Side-chain substitutions in a minibinder against a Roseburia inulinivorans antibiotic acetyltransferase

A surface made largely of loops presents a mixed chemical problem: polar backbone groups that are costly to strip of water lie beside nonpolar side chains that favor burial. The site considered here, mostly near the N terminus of the target, an antibiotic acetyltransferase from Roseburia inulinivorans, is such a surface. All structures and effects on binding are computed predictions, not measurements.

Target sequence: MVEVGDFTYGVPQINFIGHKNAYISIGRFCSFANGVKLFAGGEHHKEYVSTYPFSMFFNGRYKVGTHAEAKGPIIIGNDVWFGADAKVMSGVTIGDGAIIGAGAVVAKNIPPYAIVAGNPAKIISFRFDDETIKRLLDIKWWNWDYSMLDKAVPYIQSSNMEGLFSLYGCYTN

Starting binder, 80 residues: MSLVERLKEEGITPETLREIYRELLEKANKNPELADLVEDLGIDRVRLINKLMSKADEKALEEAKQEFIEAVKEIDEAEQ

Backbone model:
């Protein structure tokens, strides 16, 4: 099953969504460039004697382990930007505001507001300092109702953090 | 049930637009020839959500809803 928030756009390719435990949750205001792939499952058991999925082809008469499945859900937060041809493996959580570089292969959890690149993807920087990130995560502007968002857009689509943080006081209602 | 029939039965709301987007993604994944149409519909979905939430002029909103339904119909017909 795939869930997607309002205002998210783009057409990621979704592989293995029919596998056991396969699930994708995508938040609001995400941007998917062309060629992005989300691997909802297809994980073979590297801890078994063999990675071959015998139960899938051998009629299931044996008391054996499971064949290929999801390691866990893909959980994508809000305001996440995926560059062209980025790939995300099952069981990965991507924090709010992260940037996934073009061609990156994400196999580990990504903290909020991290910028990652490469294969395997590694954190190359953060968008903002720790205090700014904490405040953005506290206010969660992506959950504001439309009237609040409408007033906030001039700050959200700018570098004016002080303006944004001053709009509605310390906390949302 | 076709996507058009679901939109007519359940109405156009942010919730049905989320559900339709999910199904459009599935269609584009099964049939790459639909990818461009689905991408355009995904953008139209965002614009329509904005009109619904902003309480846009009712005439403009109804026109946008009809245009969206017609575009979805193209996807339904392409799968025939």
């Amino acid at each position: 099953m795939v869930e997607v928030g309002d205002f998210t756009y783009g057409v990621p390719q979704i592989n293995f969504i029919g596998h056991k435990n396969a699930y994708i949750s995508i938040g609001r205001f995400c941007s998917f460039a062309n060629g992005v792939k989300l691997f909802a499952g297809g994980e073979h058991h590297k801890e078994y004697v063999s990675t071959y999925p015998f139960s899938m082809f051998f009629n299931g008469r044996y008391k054996v382990g499971t064949h290929a499945e999801a390691k866990g859900p893909i959980i994508i937060g809000n305001d996440v930007w995926f560059g062209a041809d980025a790939k995300v493996m099952s069981g990965v959580t991507i924090g709010d505001g992260a940037i996934i570089g073009a061609g990156a292969v994400v196999a580990k959890n990504i903290p909020p507001y991290a910028i990652v690149a490469g294969n395997p993807a590694k954190i190359i920087s953060f968008r903002f300092d720790d205090e700014t990130i904490k405040r953005l995560l506290d206010i969660k502007w992506w959950n504001w109702d439309y009237s609040m968002l409408d007033k906030a857009v001039p700050y959200i689509q700018s570098s004016n953090m002080e303006g944004l943080f001053s709009l509605y006081g310390c906390y949302t209602n | 049930m076709s996507l058009v029939e679901r939109l007519k039965e359940e109405g156009i709301t942010p919730e049905t637009l989320r559900e339709i987007y999910r199904e459009l993604l599935e269609k584009a994944n099964k049939n790459p020839e639909l990818a461009d149409l689905v991408e355009d519909l995904g953008i139209d979905r965002v614009r329509l959500i904005n009109k619904l939430m902003s309480k846009a002029d009712e005439k403009a909103l109804e026109e946008a809803k009809q245009e969206f339904i017609e575009a979805v119909k193209e996807i339904d017909e392409a799968e025939q």

Initially, binder helix 2 lies against target V2, V4 to D6 and G10 to I14, while helix 3 meets target D6 to T8, V11 and Y146. Each mutant is made from and compared with the parent sequence, meaning the best design so far. Substitutions always refer to the binder.

With N29W/V38W/N50Y in place, the binder is predicted to underperform the parent sequence, which is retained. W29 still rests against target Q13 and I14 but lacks asparagine's hydrogen bonds to the target backbone at P12 and I14. W38 keeps contact with target V11, and Y50 both hydrogen-bonds to and lies against target Y146. Binder L25 gains target P12, while binder E39 loses target V11. The added aromatic surface may not repay the lost backbone bonds.

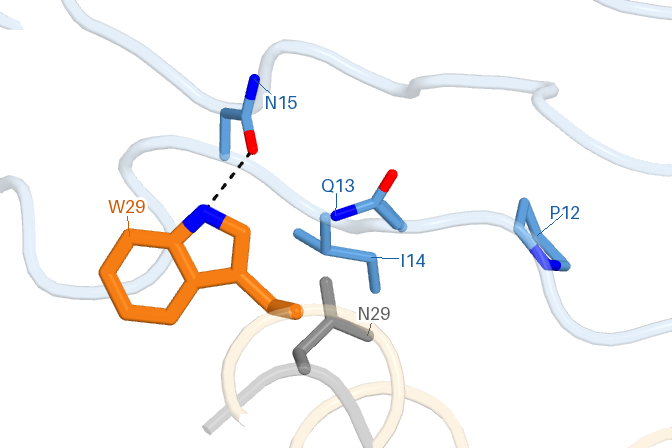
N29W beside target P12 to N15, with the old side chain gray, the new one orange and target residues blue. These views use one predicted model apiece and draw its polar contacts as dashes; the text goes by what most predictions agree on, which may be fewer bonds.

The binder is changed by E10R/V46N/S54A, and predicted binding is enhanced. On helix 3, N46 preserves valine's contact with target F7 and adds hydrogen bonds to the target backbone at F7 and T8. A54 touches target Y146 as serine does, and position 10, on helix 1, has no lasting target contact. Pairing an amide with exposed backbone plausibly explains the gain, although it is not isolated. All three substitutions are carried forward.

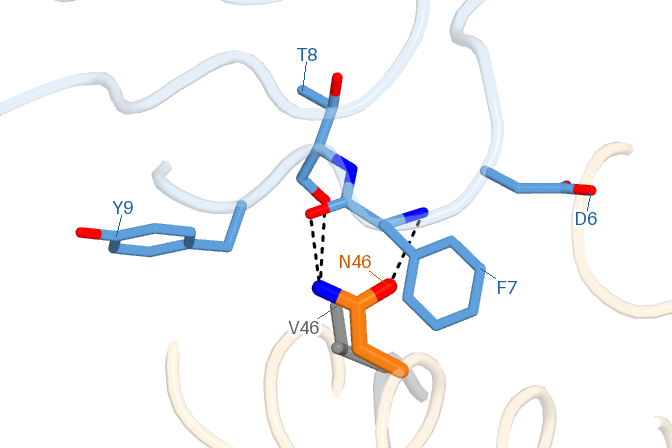
V46N with target D6, F7, T8 and Y9.

Introducing N29E/E39M/N46V/M53I greatly weakens modelled binding, and the mutant is discarded. No reliable bound arrangement emerges, so its contacts are unknown. In the parent sequence, E39 touches target V11, M53 touches target Y146, and N29 and N46 both bond to target backbone. Neither glutamate nor valine offers a side-chain hydrogen-bond donor, which may contribute.

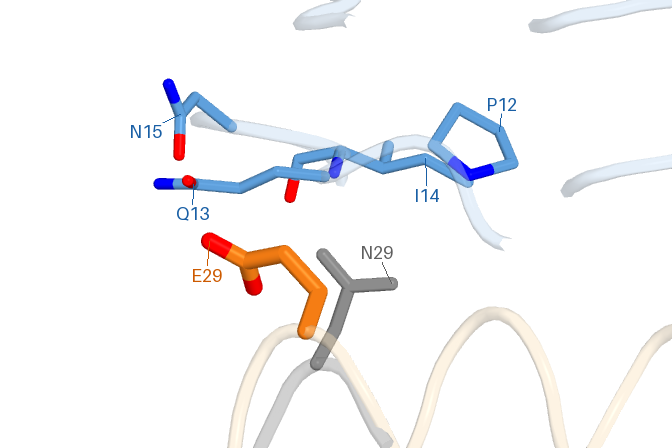
N29E overlaid on the parent pose, near target P12 to N15.

For the N29S mutant, the computed verdict is an improved binder, and it becomes the parent sequence. Serine gives up the bond to target P12, keeps that to the backbone of target I14, and bonds through its own backbone to target Q13. Along helix 2, R22 gains a salt bridge with target E3, and E26 reaches target V2. The smaller residue may let this helix settle more favorably.

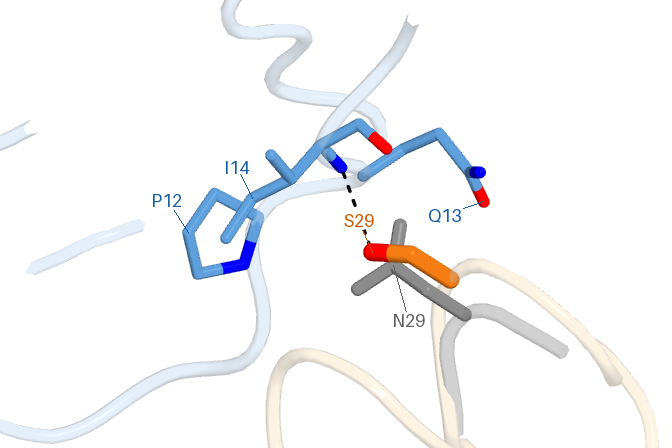
N29S with target P12, Q13 and I14.

For E9K/R45F/E70Q, predicted affinity declines sharply, and the parent sequence stands. The mutant cannot be placed confidently on the target. Binder E9 and E70, on helices 1 and 4, have no persistent target contacts, whereas R45 on helix 3 bonds to the target backbone at G5 and T8. Phenylalanine cannot replace those bonds, making R45F the likeliest cause.

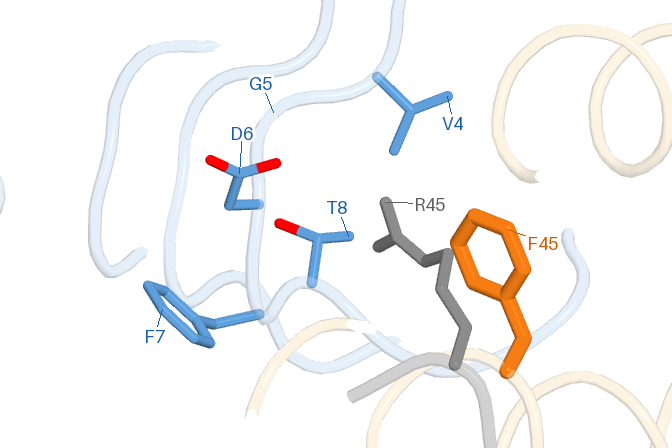
R45F with target V4 through T8.

The E39F change is predicted to hurt considerably and is not adopted. On helix 3, the ring extends glutamate's contact with target V11 to target Y9 and G10, and binder N50 gains a hydrogen bond and packing with target Y146. However, binder N46 loses its bond to the backbone of target T8. In this background, accommodating the ring may cost more in polar geometry than it returns in packing.

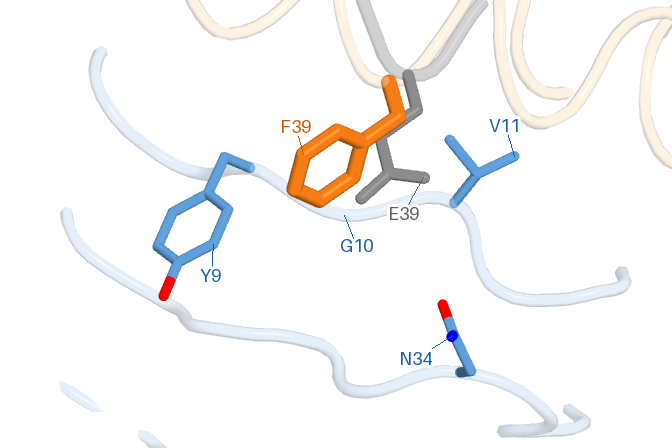
E39F with target Y9, G10, V11 and N34.

With S29Q/R45Y/I49L in place, predicted binding falls far below that of the parent sequence, which is kept. The complex is too uncertain to interpret. The substitutions disturb S29 at target Q13 and I14, R45 at target G5 and T8, and I49 against target D6 and F7; any of these could account for the loss.

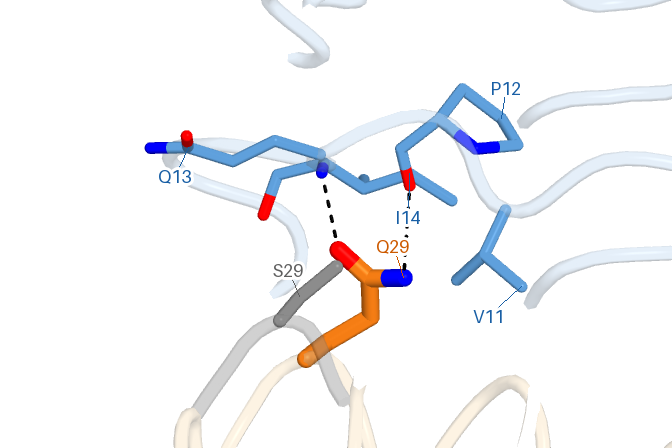
S29Q with target V11 through I14.

The binder is changed by E26L/E39F/M53D/E70Q, and a large predicted enhancement follows. On helix 2, L26 covers target V2, I14 and I17, a nonpolar patch of which glutamate touches only V2. F39 again spans target Y9 to V11, and binder I43 now meets target Y9. D53 keeps methionine's contact with target Y146 but not target F7, while Q70 stays off the interface. Since E39F alone is unfavorable, its companions evidently matter, perhaps through leucine's burial and the survival of the bond from N46 to target T8. All four substitutions enter the parent sequence.

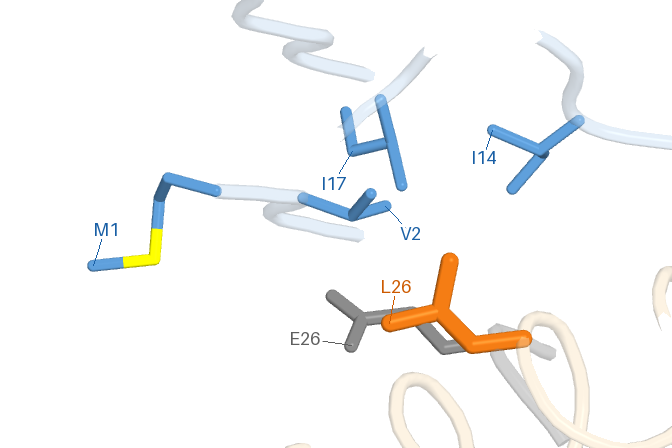
E26L with target M1, V2, I14 and I17.

Introducing Y21R/R45F/N50D severely weakens predicted binding, and none is kept. No dependable complex is obtained. The mutant gives up Y21, which lies against target V4 and bonds to the backbone of target G10, together with the backbone-binding R45, and it adds a charge where N50 meets target F7. These effects cannot be separated.

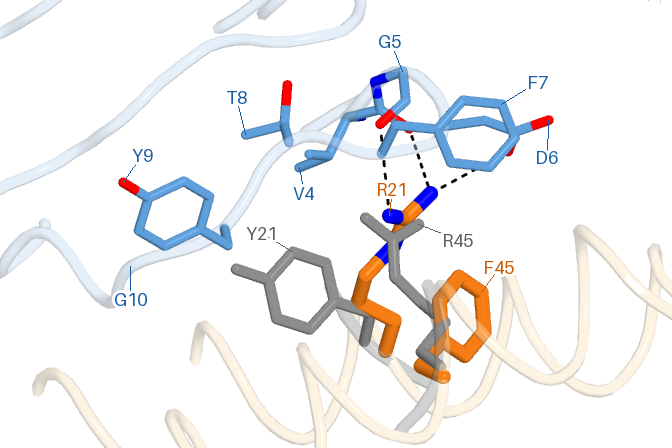
Y21R and R45F with target V4 through G10.

For R18K/A28W/S29L/R45D, the computed verdict is a greatly impaired binder, leaving the parent sequence unchanged. Its placement is unresolved. Aspartate cannot donate the hydrogen bonds of R45 and might repel target D6, the salt-bridge partner of binder R18. Added bulk could also crowd helix 2, where A28 only grazes target V11 and S29 sits against target I14.

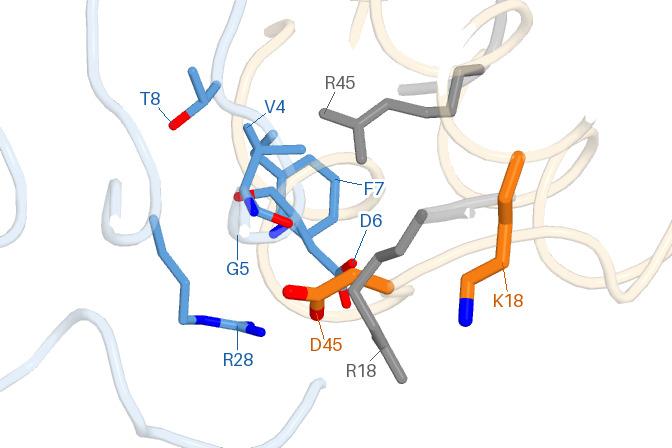
R45D and R18K overlaid on the parent pose, with target V4 through T8 and R28.

For S29R/F39L/R45K/N50F, expected affinity drops steeply, and the mutant is set aside. With no trustworthy structure, only the former contacts offer clues: the backbone bonds made by S29 and R45, the F39 ring over target Y9 to V11, and N50 against target F7. Conserving positive charge at position 45 does not suffice in this combination.

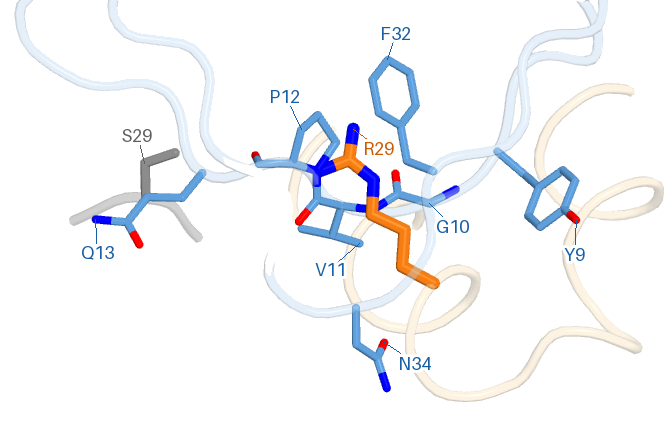
S29R overlaid on the parent pose, with target Y9 through Q13, F32 and N34.

The N46D change is predicted to hurt badly, so asparagine stays. No well-defined complex results, although the two side chains are nearly identical in shape. The N46 amide bonds to the target backbone at F7 and T8, and a carboxylate can only accept hydrogen bonds. This suggests that the position needs a donor, tolerates negative charge poorly, or both.

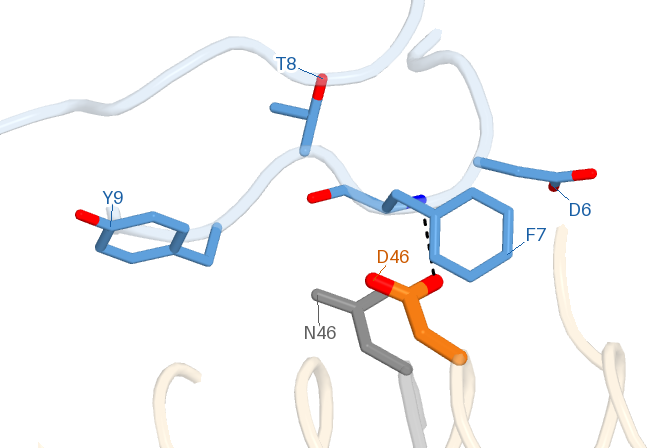
N46D with target D6, F7, T8 and Y9.

With R18M/R22Q/L25F/F39R in place, the binder is expected to trail the parent sequence by a wide margin and is dropped. Its binding mode is uncertain. Replacing both helix 2 arginines removes the charges paired with target D6 and E3. Meanwhile, L25 and F39, which both cover target V11, become bulkier and charged, respectively, possibly spoiling the fit there.

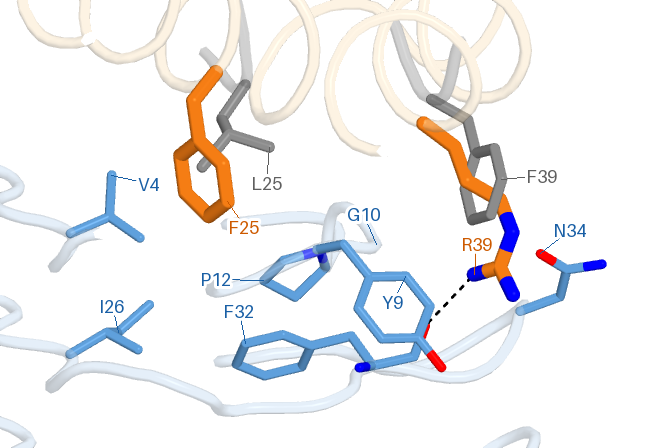
L25F and F39R with target residues including V4, Y9, G10 and P12.

The binder is changed by N50D alone, and predicted binding is strongly impaired, so N50 is retained. Asparagine rests against target F7, whereas aspartate only skims target F7 and Y146. Looser packing and the cost of desolvating a charge beside aromatic rings may be responsible, as may repulsion from binder D53, one helical turn away.

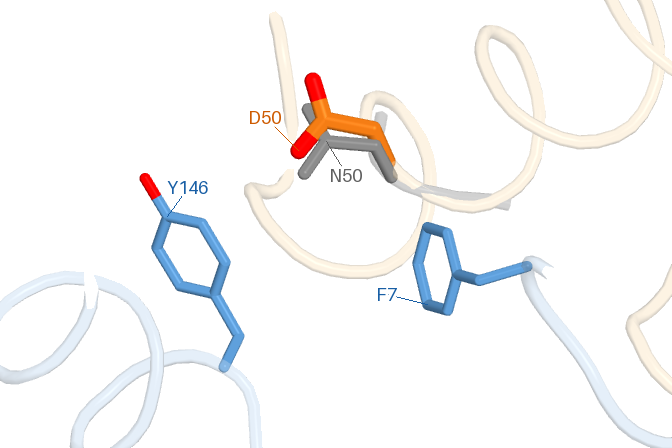
N50D with target F7 and Y146.

Introducing S2T/F39Q/R45H markedly weakens computed binding, and the parent sequence stands. The new contacts cannot be assigned with confidence. S2, in a binder loop, has no regular target partner, so the loss more probably reflects removal of the F39 ring or the shorter reach of histidine toward target G5 and T8.

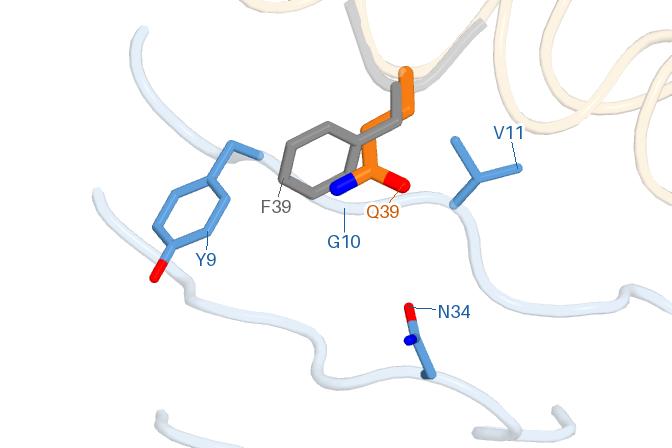
F39Q with target Y9, G10, V11 and N34.

For R18L/Y21F/F39W/R45Y, the predicted verdict is a much poorer binder, and it is not carried forward. No convincing bound structure is found. The substitutions remove the charge facing target D6, the hydroxyl available to target G10 and the guanidinium bridging target G5 and T8, while enlarging the ring at position 39. Nonpolar surface seems a poor exchange for these polar groups.

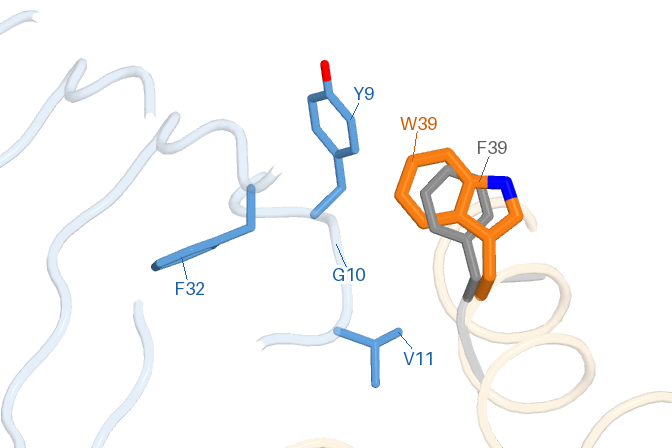
F39W overlaid on the parent pose, with target Y9, G10, V11 and F32.

For R22Y/L26K/N50L/A54T, modelled affinity declines greatly, and the parent sequence is kept. Y22 spreads over target V2, V4, I14 and I17 but forfeits the salt bridge with target E3. Of leucine's partners, K26 retains only target I17. L50 shifts from target F7 to target Y146, which T54 still touches. Binder L25 gains target P12, but like charges approach: binder E15 nears target E3, and binder R18 nears target R28. Poorer electrostatics may outweigh the new packing.

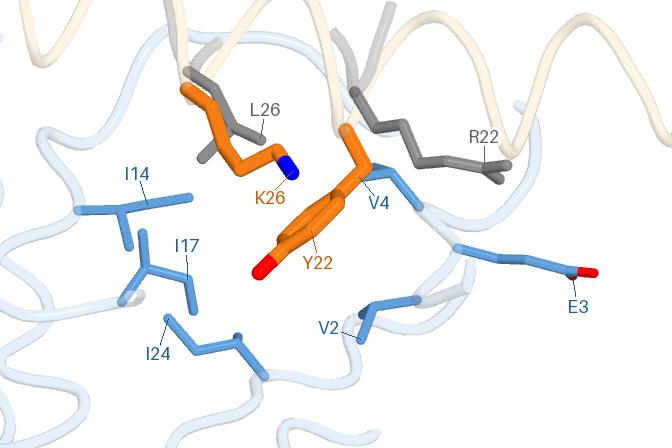
R22Y and L26K with target V2, E3, V4, I14, I17 and I24.

The best design overall carries E10R/E26L/N29S/E39F/V46N/M53D/S54A/E70Q. It is predicted to bind far better than the starting binder, through a confidently modelled interface.

Final sequence: MSLVERLKERGITPETLREIYRELLLKASKNPELADLVFDLGIDRNRLINKLDAKADEKALEEAKQEFIQAVKEIDEAEQ

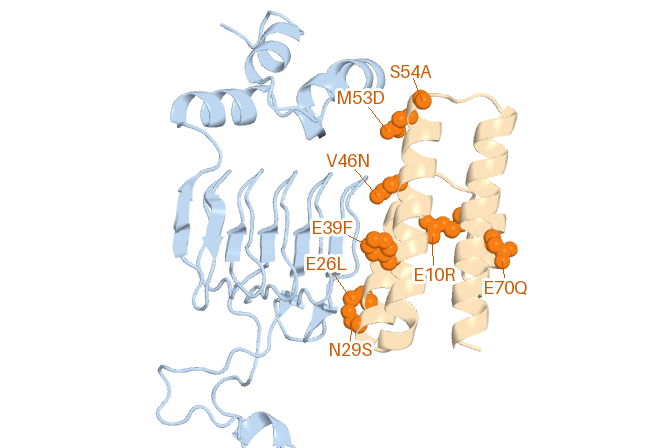
The final complex, with the target pale blue, the binder pale orange and side chains that differ from the start as orange spheres.

The predictions favor a binder that hydrogen-bonds to this target's exposed backbone: a neutral amide at position 46 for target F7 and T8, a small serine at 29 for target I14, arginine at 45 for target G5 and T8, and tyrosine at 21 for target G10. Single substitutions support N46 and S29. Every mutant replacing R45 or Y21 fares badly, but each carries other changes.

Around these bonds, the favored design places leucine at 26 against target V2, I14 and I17, L25 and V38 against target V11, and I49 and a neutral N50 against target F7. Binder R18 and R22 pair with target D6 and E3, and binder D53 and A54 meet target Y146. Phenylalanine at 39 covers target Y9 to V11 but is favored only alongside its accompanying substitutions. The predictions argue against aspartate at 46 or 50 and, less directly, against large residues at 29, like charges across the interface, and trading hydrogen bonds or salt bridges for nonpolar bulk.